Target, a retrotransposon gag domain-containing protein from Trifolium: MGLEKPPPMEVYDGSSDPDKNLENMEAVLNYRGLQGAVKCKLFPTTFRKSEMNWYKSLPPNSINSWSDLCHQFTTHFMASHLHNLRPGHTQS

Starting design, a 66-residue minibinder: PRFKIPGFTIEYDGKPYYEAEVIYDPDGGLDGLVDVDVVEYPEPPNKAEVNEMIFDRVAEVQRRAQ

Modelled complex:
Amino acid sequence: MGLEKPPPMEVYDGSSDPDKNLENMEAVLNYRGLQGAVKCKLFPTTFRKSEMNWYKSLPPNSINSWSDLCHQFTTHFMASHLHNLRPGHTQS
Amino acid sequence: PRFKIPGFTIEYDGKPYYEAEVIYDPDGGLDGLVDVDVVEYPEPPNKAEVNEMIFDRVAEVQRRAQ
Repeated sequence: MGLEKPPPMEVYDGSSDPDKNLENMEAVLNYRGLQGAVKCKLFPTTFRKSEMNWYKSLPPNSINSWSDLCHQFTTHFMASHLHNLRPGHTQS
Repeated sequence: PRFKIPGFTIEYDGKPYYEAEVIYDPDGGLDGLVDVDVVEYPEPPNKAEVNEMIFDRVAEVQRRAQ
């Protein structure tokens, strides 16, 4: 257990870099000594509506490790994050 | 062998925001996966604080189960 230096808890709001959010969240979880399987169950509790909708849409058994969850999360939300930075679509 | 840890509820301002039951399942595939059933309620006004309470409580349950 760390002494007096737990990382601050921050809830992902969709405006920041998903990789940075995962680094912070992994540190928060690891500080508490949580097992990888438990981390996979706890990370989604930090999700807001859109993240939770994505998470609930995943096929059963599609996440087999903490690394897998992190990869799928960043892949999905990095694309969405970059999309929000783009000018409007040509078609709408 | 599977075992069950007593459930708990995280409340904020008198409202339940997180309910969990921890089930250890060594055959679950993630290094003896602890299966936590999460019941979501409306998003709390201080989600960061509620999430810290959830993480601390589950960590305590995990330690007691081992």

The site was a largely hydrophobic surface formed by the target's Met25, Val28, Leu29, Val38, Leu42, Thr45 and Thr46 in helices and Met9, Val11 and Leu34 in loops, accompanied by the basic Arg32, Lys41 and Arg48. The binder laid its helix across this surface, with Phe55 among the nonpolar side chains and Lys47, Asn51 and Gln62 hydrogen-bonded to the target backbone. Binder Glu43 and Asp56 formed salt bridges with target Arg48 and Arg32, respectively, while the third strand and the loop before it met target Ala37, Val38 and Lys41.

All structures and binding effects described here were predicted by computation, and none was measured. Each candidate was made from, and compared with, the best design so far, called the reference.

## Candidate 1: Asn51Lys

Asn51Lys, in the binder's helix, sharply decreased predicted affinity. The asparagine had rested against target Met9 and Thr46 and hydrogen-bonded to both the backbone and side chain of Thr45. The mutant could not be placed reliably on the target, so its contacts were unknown. A long, charged side chain was probably hard to accommodate among methionine and threonines.

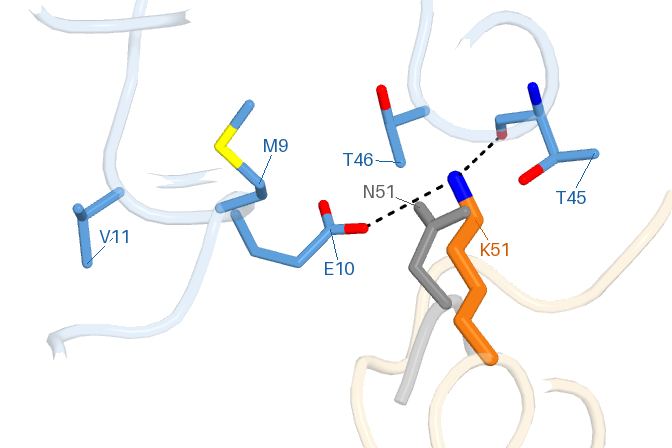
Asn51Lys with target Met9, Glu10, Val11, Thr45 and Thr46, showing the old side chain in gray, the new one in orange and the target residues in blue. Throughout, dashed lines are the polar contacts of just the one model drawn; the text goes by what most predictions agree on, which may be fewer bonds.

## Candidate 2: Phe55Asn/Ala59Leu

Predicted affinity fell steeply with Phe55Asn/Ala59Leu. In the reference helix, Phe55 had lain against target Met9, Met25, Val28, Leu29, Arg32, Leu42 and Thr46, and Ala59 against target Leu34. No dependable binding mode emerged for the candidate. Replacing the aromatic ring with a small polar amide plausibly left the hydrophobic patch unfilled, although crowding by the new leucine could also have contributed.

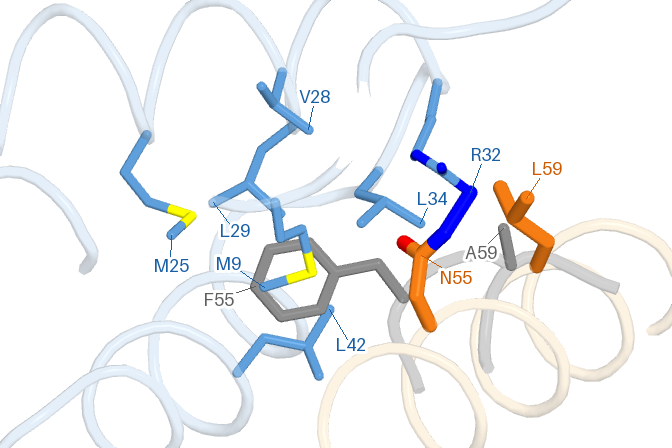
Phe55Asn/Ala59Leu with target Met9, Met25, Val28, Leu29, Arg32, Leu34 and Leu42.

## Candidate 3: Lys47Arg

Lys47Arg left predicted affinity essentially unchanged and was not kept. Like lysine, arginine at this helix position touched target Val11 and hydrogen-bonded to the Thr45 backbone, but it traded contact with target Thr46 for a bond to the Phe47 backbone. Binder Glu52 gained salt bridges with target Lys5 and Arg32, while binder Asn51 and Glu52 lost packing. Gains and losses appeared to cancel.

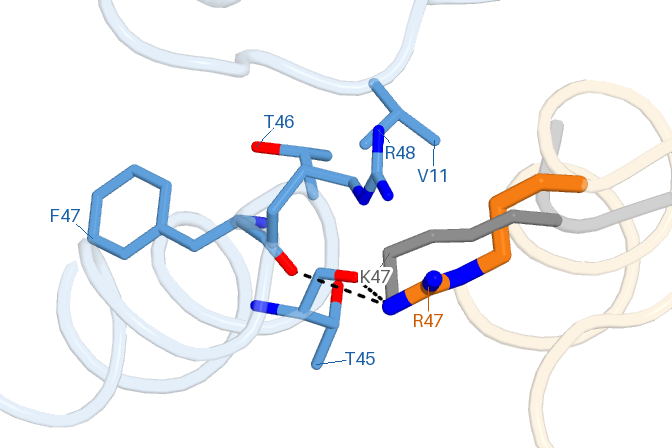
Lys47Arg with target Val11, Thr45, Thr46, Phe47 and Arg48.

## Candidate 4: Asn51Gln/Phe55Met

The helix mutations Asn51Gln/Phe55Met decreased predicted affinity. Glutamine lengthened the amide side chain that had bonded to target Thr45, and methionine put a flexible chain in place of the ring beside target Met9, Val28 and Leu29. Either could have spoiled the fit despite preserving polarity, but the modelled complex was too uncertain to show how.

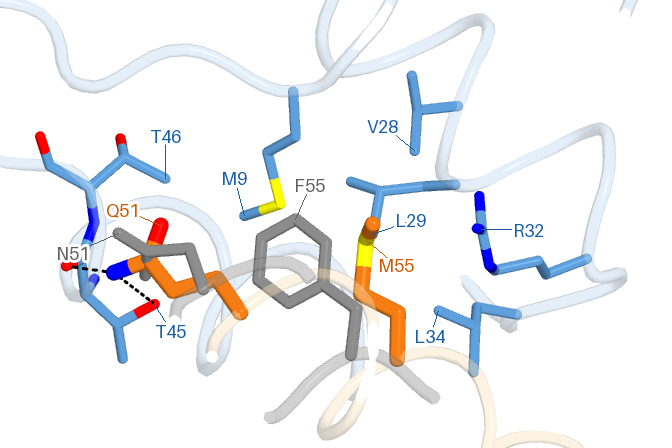
Asn51Gln/Phe55Met with target Met9, Val28, Leu29, Arg32, Leu34, Thr45 and Thr46.

## Candidate 5: Glu40His/Asp56Glu

With Glu40His/Asp56Glu, predicted affinity decreased. Binder Glu40, in the third strand, had made no lasting target contact, whereas Asp56 in the helix had paired with target Arg32. The candidate's placement was unresolved. A longer acid may have suited the salt bridge less well, or losing a negative charge may have reduced attraction to the basic site.

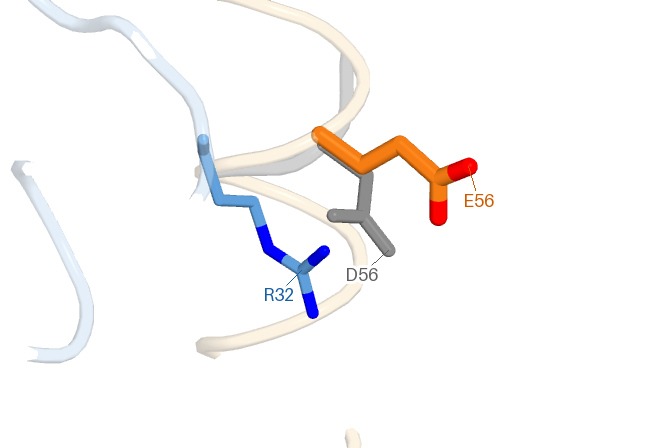
Asp56Glu beside target Arg32.

## Candidate 6: Glu43Ile/Glu52Arg

Glu43Ile/Glu52Arg lowered predicted affinity, and the starting design remained the reference. The loop mutation removed the acid that had paired with target Arg48, and the helix mutation reversed the charge of a residue lying against target Met9. New contacts could not be assigned with confidence. Both changes made the binder more positive, a likely disadvantage near the target's arginines.

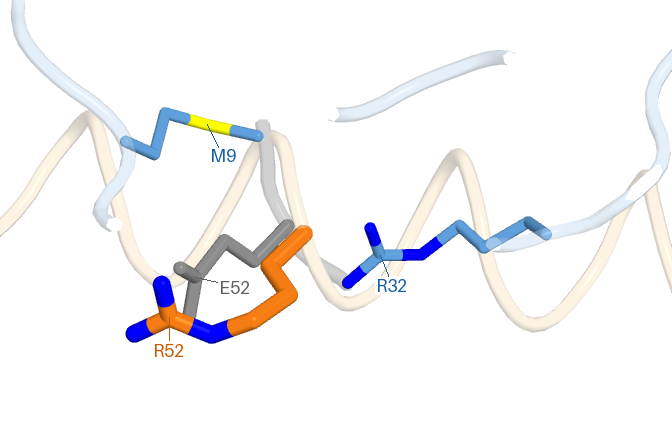
Glu52Arg with target Met9 and Arg32.

## Candidate 7: Ile54Leu

Ile54Leu increased predicted affinity, and this candidate became the reference. Isoleucine at this helix position had only grazed target Leu42, whereas leucine settled against both Leu42 and Thr45. Binder Phe55 and Val58 also gained contact with target Leu34, although binder Leu33 parted from target Lys41 and binder Asn51 from target Thr46. Moving the side chain's branch one carbon outward apparently improved the fit without adding volume, and leucine's greater preference for helices may have helped.

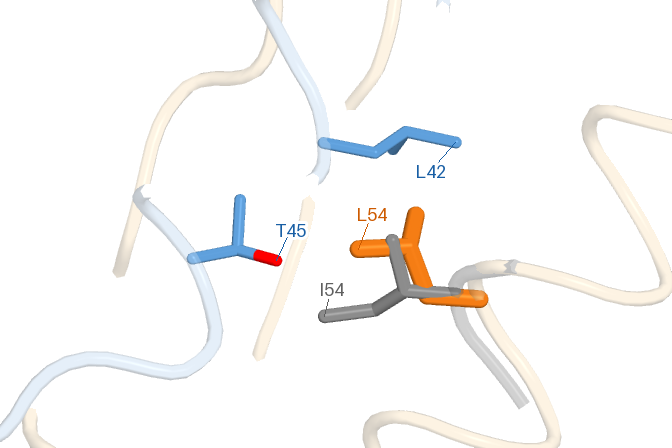
Ile54Leu with target Leu42 and Thr45.

## Candidate 8: Val34Ile/Lys47Gln

Predicted affinity held about steady with Val34Ile/Lys47Gln, and neither mutation was retained. In the third strand, isoleucine made fuller contact with target Val38 than valine had. Binder Gln47 kept the contact with target Val11, lost that with Thr46, and bonded to the backbones of Thr45 and Phe47. Binder Gln62 lost its bond to target Gly33. A neutral hydrogen-bond donor thus seemed able to serve at position 47, at least in this pairing.

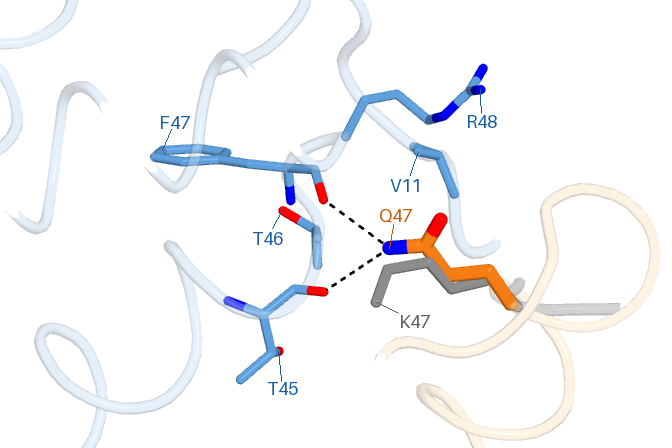
Lys47Gln with target Val11, Thr45, Thr46, Phe47 and Arg48.

## Candidate 9: Arg63Lys

Arg63Lys made no appreciable difference to predicted affinity, so the reference stood. The arginine, near the end of the binder's helix, had merely brushed target Arg32, and lysine found no regular partner. The exchange preserved the charge at a position that appeared to contribute little to the interface.

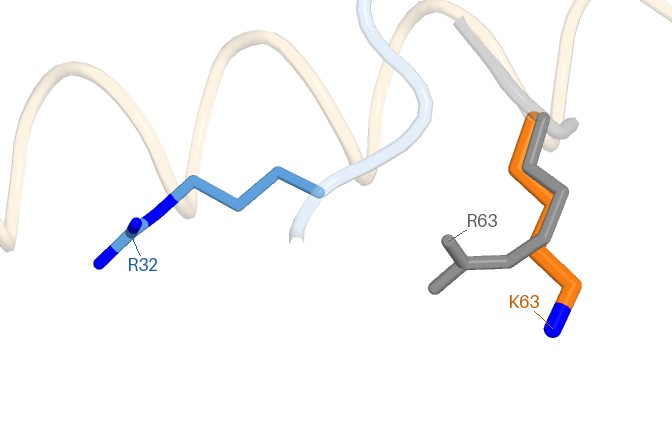
Arg63Lys near target Arg32.

## Candidate 10: Asp37Glu/Asn51Leu

Asp37Glu/Asn51Leu produced a large increase in predicted affinity, and both mutations joined Ile54Leu in the reference. In the third strand, Glu37 preserved the aspartate's salt bridge with target Lys41. In the helix, Leu51 gave up the asparagine's bond to the target Thr45 backbone and extended its packing from target Met9 to Thr45 and Thr46.

Elsewhere, binder Asp31 gained a backbone-to-backbone hydrogen bond with target Ala37, binder Asp35 came against the same alanine, and binder Val38 reached target Thr45. Nonpolar packing at position 51 may have been worth more than the hydrogen bond, which would fit the results with lysine and glutamine. Neither mutation was tried alone, however, so the gain belonged to the pair.

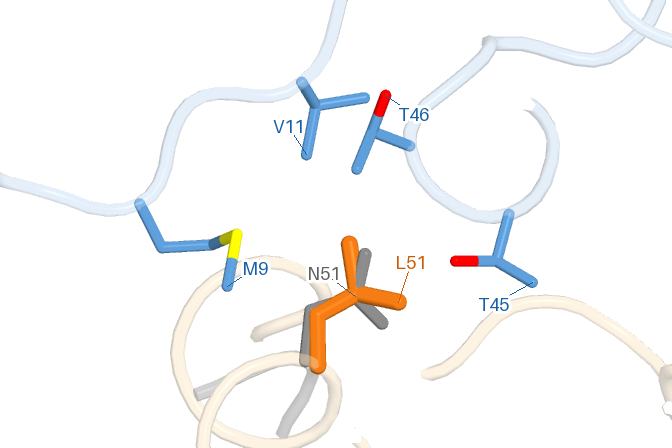
Asn51Leu with target Met9, Val11, Thr45 and Thr46.

## Candidate 11: Arg2Pro/Leu33Ile

A large decrease in predicted affinity followed Arg2Pro/Leu33Ile. Neither loop residue had consistently touched the target in the reference, and Pro2 did not either. Binder Ile33 now reached target Val38, and binder Asp35 shifted its packing from target Ala37 to Lys41. The backbone hydrogen bonds from binder Asp31 to target Ala37 and from binder Val36 to target Lys41 disappeared, losses that seemingly outweighed the new packing.

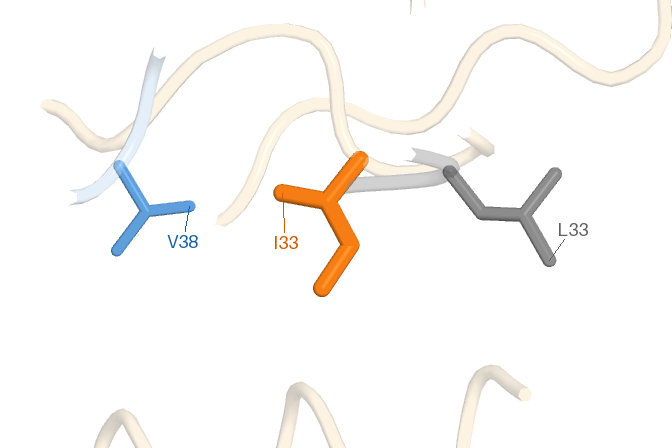
Leu33Ile beside target Val38.

## Candidate 12: Arg2Pro

On its own, Arg2Pro decreased predicted affinity. Neither residue engaged the target, yet the bond between the binder's Val36 backbone and target Lys41 was lost, suggesting an indirect effect of proline on the fold. The decrease was smaller than in the preceding candidate, implying that Leu33Ile had added a cost there.

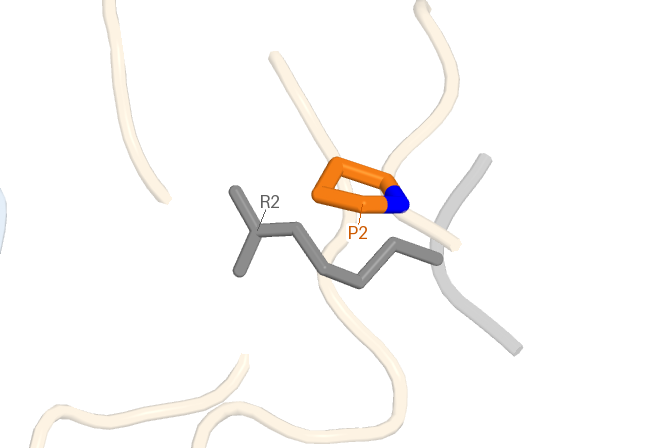
Arg2Pro, with no target residue close enough to be drawn.

## Candidate 13: Gly7Arg

Predicted affinity dropped greatly with Gly7Arg. This loop position had no persistent target contact before or after, but binder Asp31 and Asp35 lost their hold on target Ala37, and binder Glu37 its salt bridge with target Lys41. Glycine allows backbone angles unfavorable to other residues, so its replacement may have distorted the loop and displaced the binding strand.

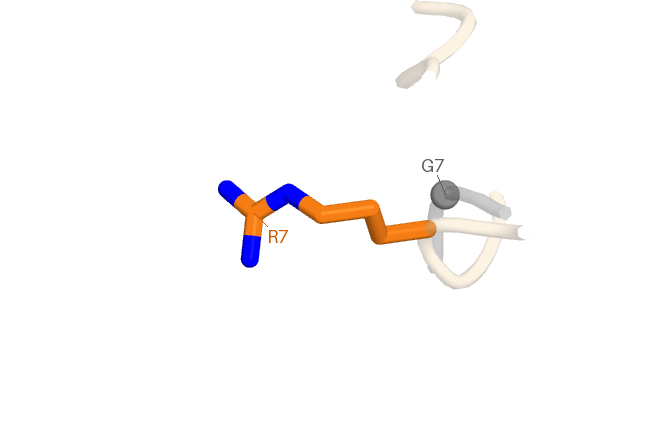
Gly7Arg, with no target residue within drawing range.

## Candidate 14: Ala20Val/Leu33Ile

Ala20Val/Leu33Ile strongly decreased predicted affinity. Position 20 in the second strand and loop position 33 lacked stable target contacts in both designs. Nevertheless, binder Asp31 lost its backbone bond to target Ala37, and binder Val58 separated from target Val38. Both new side chains branch next to the backbone and could have disturbed the binder's own packing, though their effects were not separated.

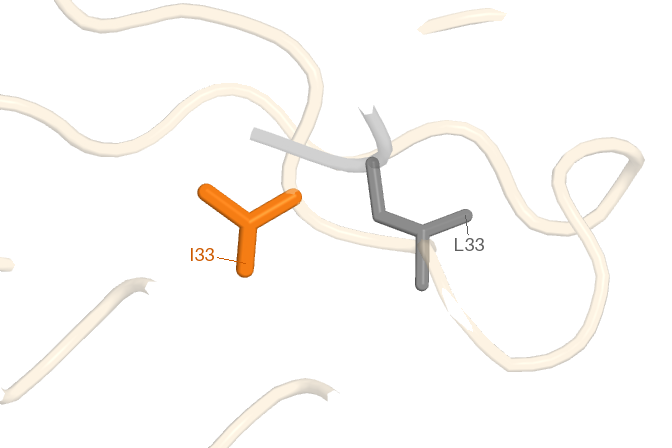
Leu33Ile, with no target residue near enough to show.

## Candidate 15: Pro45Glu

The mutation Pro45Glu brought a steep decrease in predicted affinity. Neither proline nor glutamate, in the loop before the helix, held a target contact. Losses appeared farther away, between binder Asp31 and target Ala37, binder Val58 and target Val38, and binder Gln62 and the target Gln35 backbone. Proline's rigidity may have helped align the helix with the third strand.

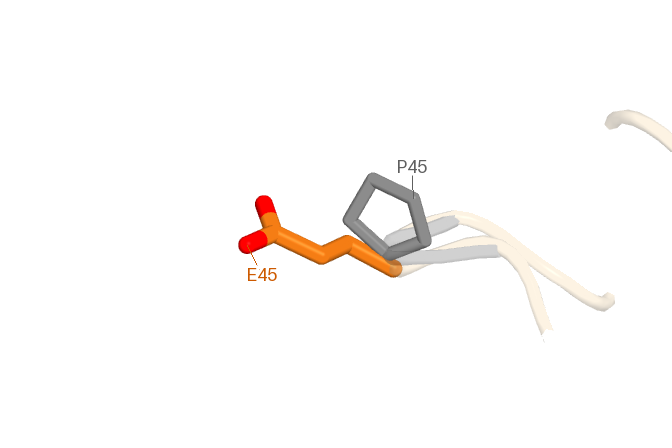
Pro45Glu, with the target too distant to be drawn.

## Candidate 16: Arg2Pro/Pro6Val

Predicted affinity decreased with Arg2Pro/Pro6Val, broadly as it had with Arg2Pro alone. Both loop positions stayed out of the interface, while the bond from binder Asp31 to target Ala37 and the contact of binder Val58 with target Val38 were lost. Direct contacts did not explain the result, and no separate cost of Pro6Val was established.

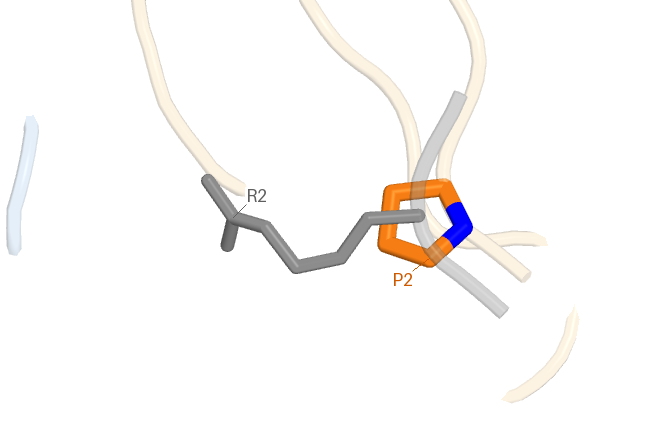
Arg2Pro, with no target residue in the immediate vicinity.

## Candidate 17: Gly32Pro/Leu33Ile

Gly32Pro/Leu33Ile greatly decreased predicted affinity. Neither original loop residue had maintained a target contact, and of the replacements only Ile33 skimmed target Val38. Binder Val36 gained packing against target Leu42 but lost its backbone bond to Lys41, and binder Asp31 and Asp35 disengaged from target Ala37. Proline beside a branched residue probably restricted the loop shape needed for those interactions.

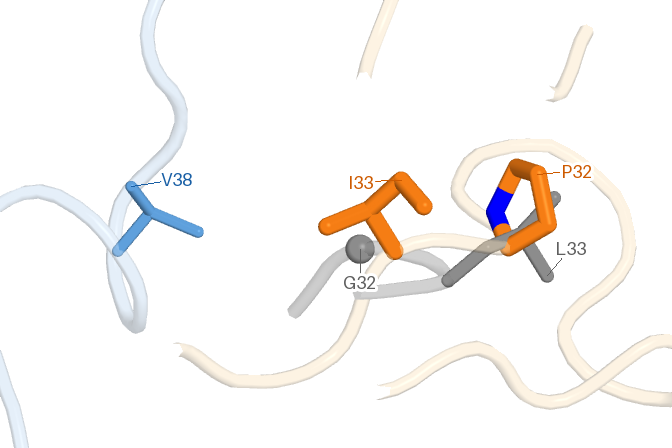
Gly32Pro/Leu33Ile with target Val38.

## The final design and the target's preferences

The best design overall was candidate 10, which carried Asp37Glu/Asn51Leu/Ile54Leu. Its predicted affinity was far above that of the starting design, and its interface was modelled with confidence.

Final sequence: PRFKIPGFTIEYDGKPYYEAEVIYDPDGGLDGLVDVEVVEYPEPPNKAEVLEMLFDRVAEVQRRAQ

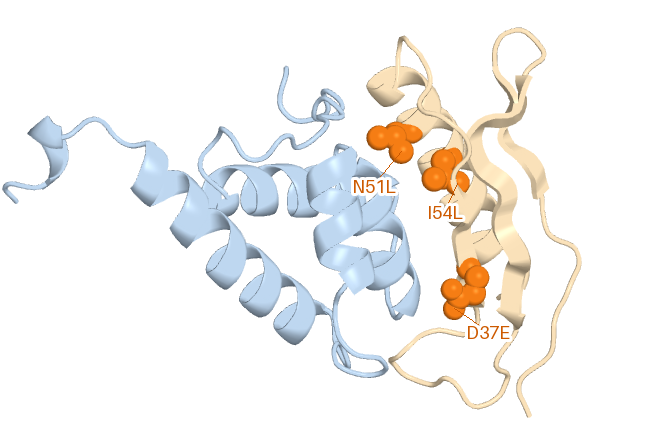
The final complex, with the target in pale blue, the binder in pale orange and the side chains that differ from the start as orange spheres.

The predictions favored a binder helix with a continuous nonpolar face. Aromatic Phe55 covered the target patch around Met25, Val28 and Leu29, Leu51 lay against target Met9, Thr45 and Thr46, and Leu54 fitted target Leu42 and Thr45 better than isoleucine did. Binder Ala48, Val58 and Ala59 completed this face. Lysine at position 51 was strongly disfavored, and both candidates that replaced Phe55 fared worse, though each carried another mutation.

Around this core, the favored design set acids against the target's basic residues: Asp35 and Glu37 against Lys41, Glu43 against Arg48, and Asp56 against Arg32. Binder positions 47 and 62 supplied hydrogen bonds to the target backbone, with lysine, arginine or glutamine apparently serving at 47. In the third strand, binder Val36 and Val38 added nonpolar packing.

The predictions also favored preserving the backbone bonds from binder Asp31 to target Ala37 and from binder Val36 to target Lys41, together with the loops that seemed to position them. They argued against trading away the binder's acids, replacing its Gly7 or Pro45, introducing proline at position 2, or altering the Gly32 and Leu33 loop, even though these loop residues made no lasting target contact in the best design.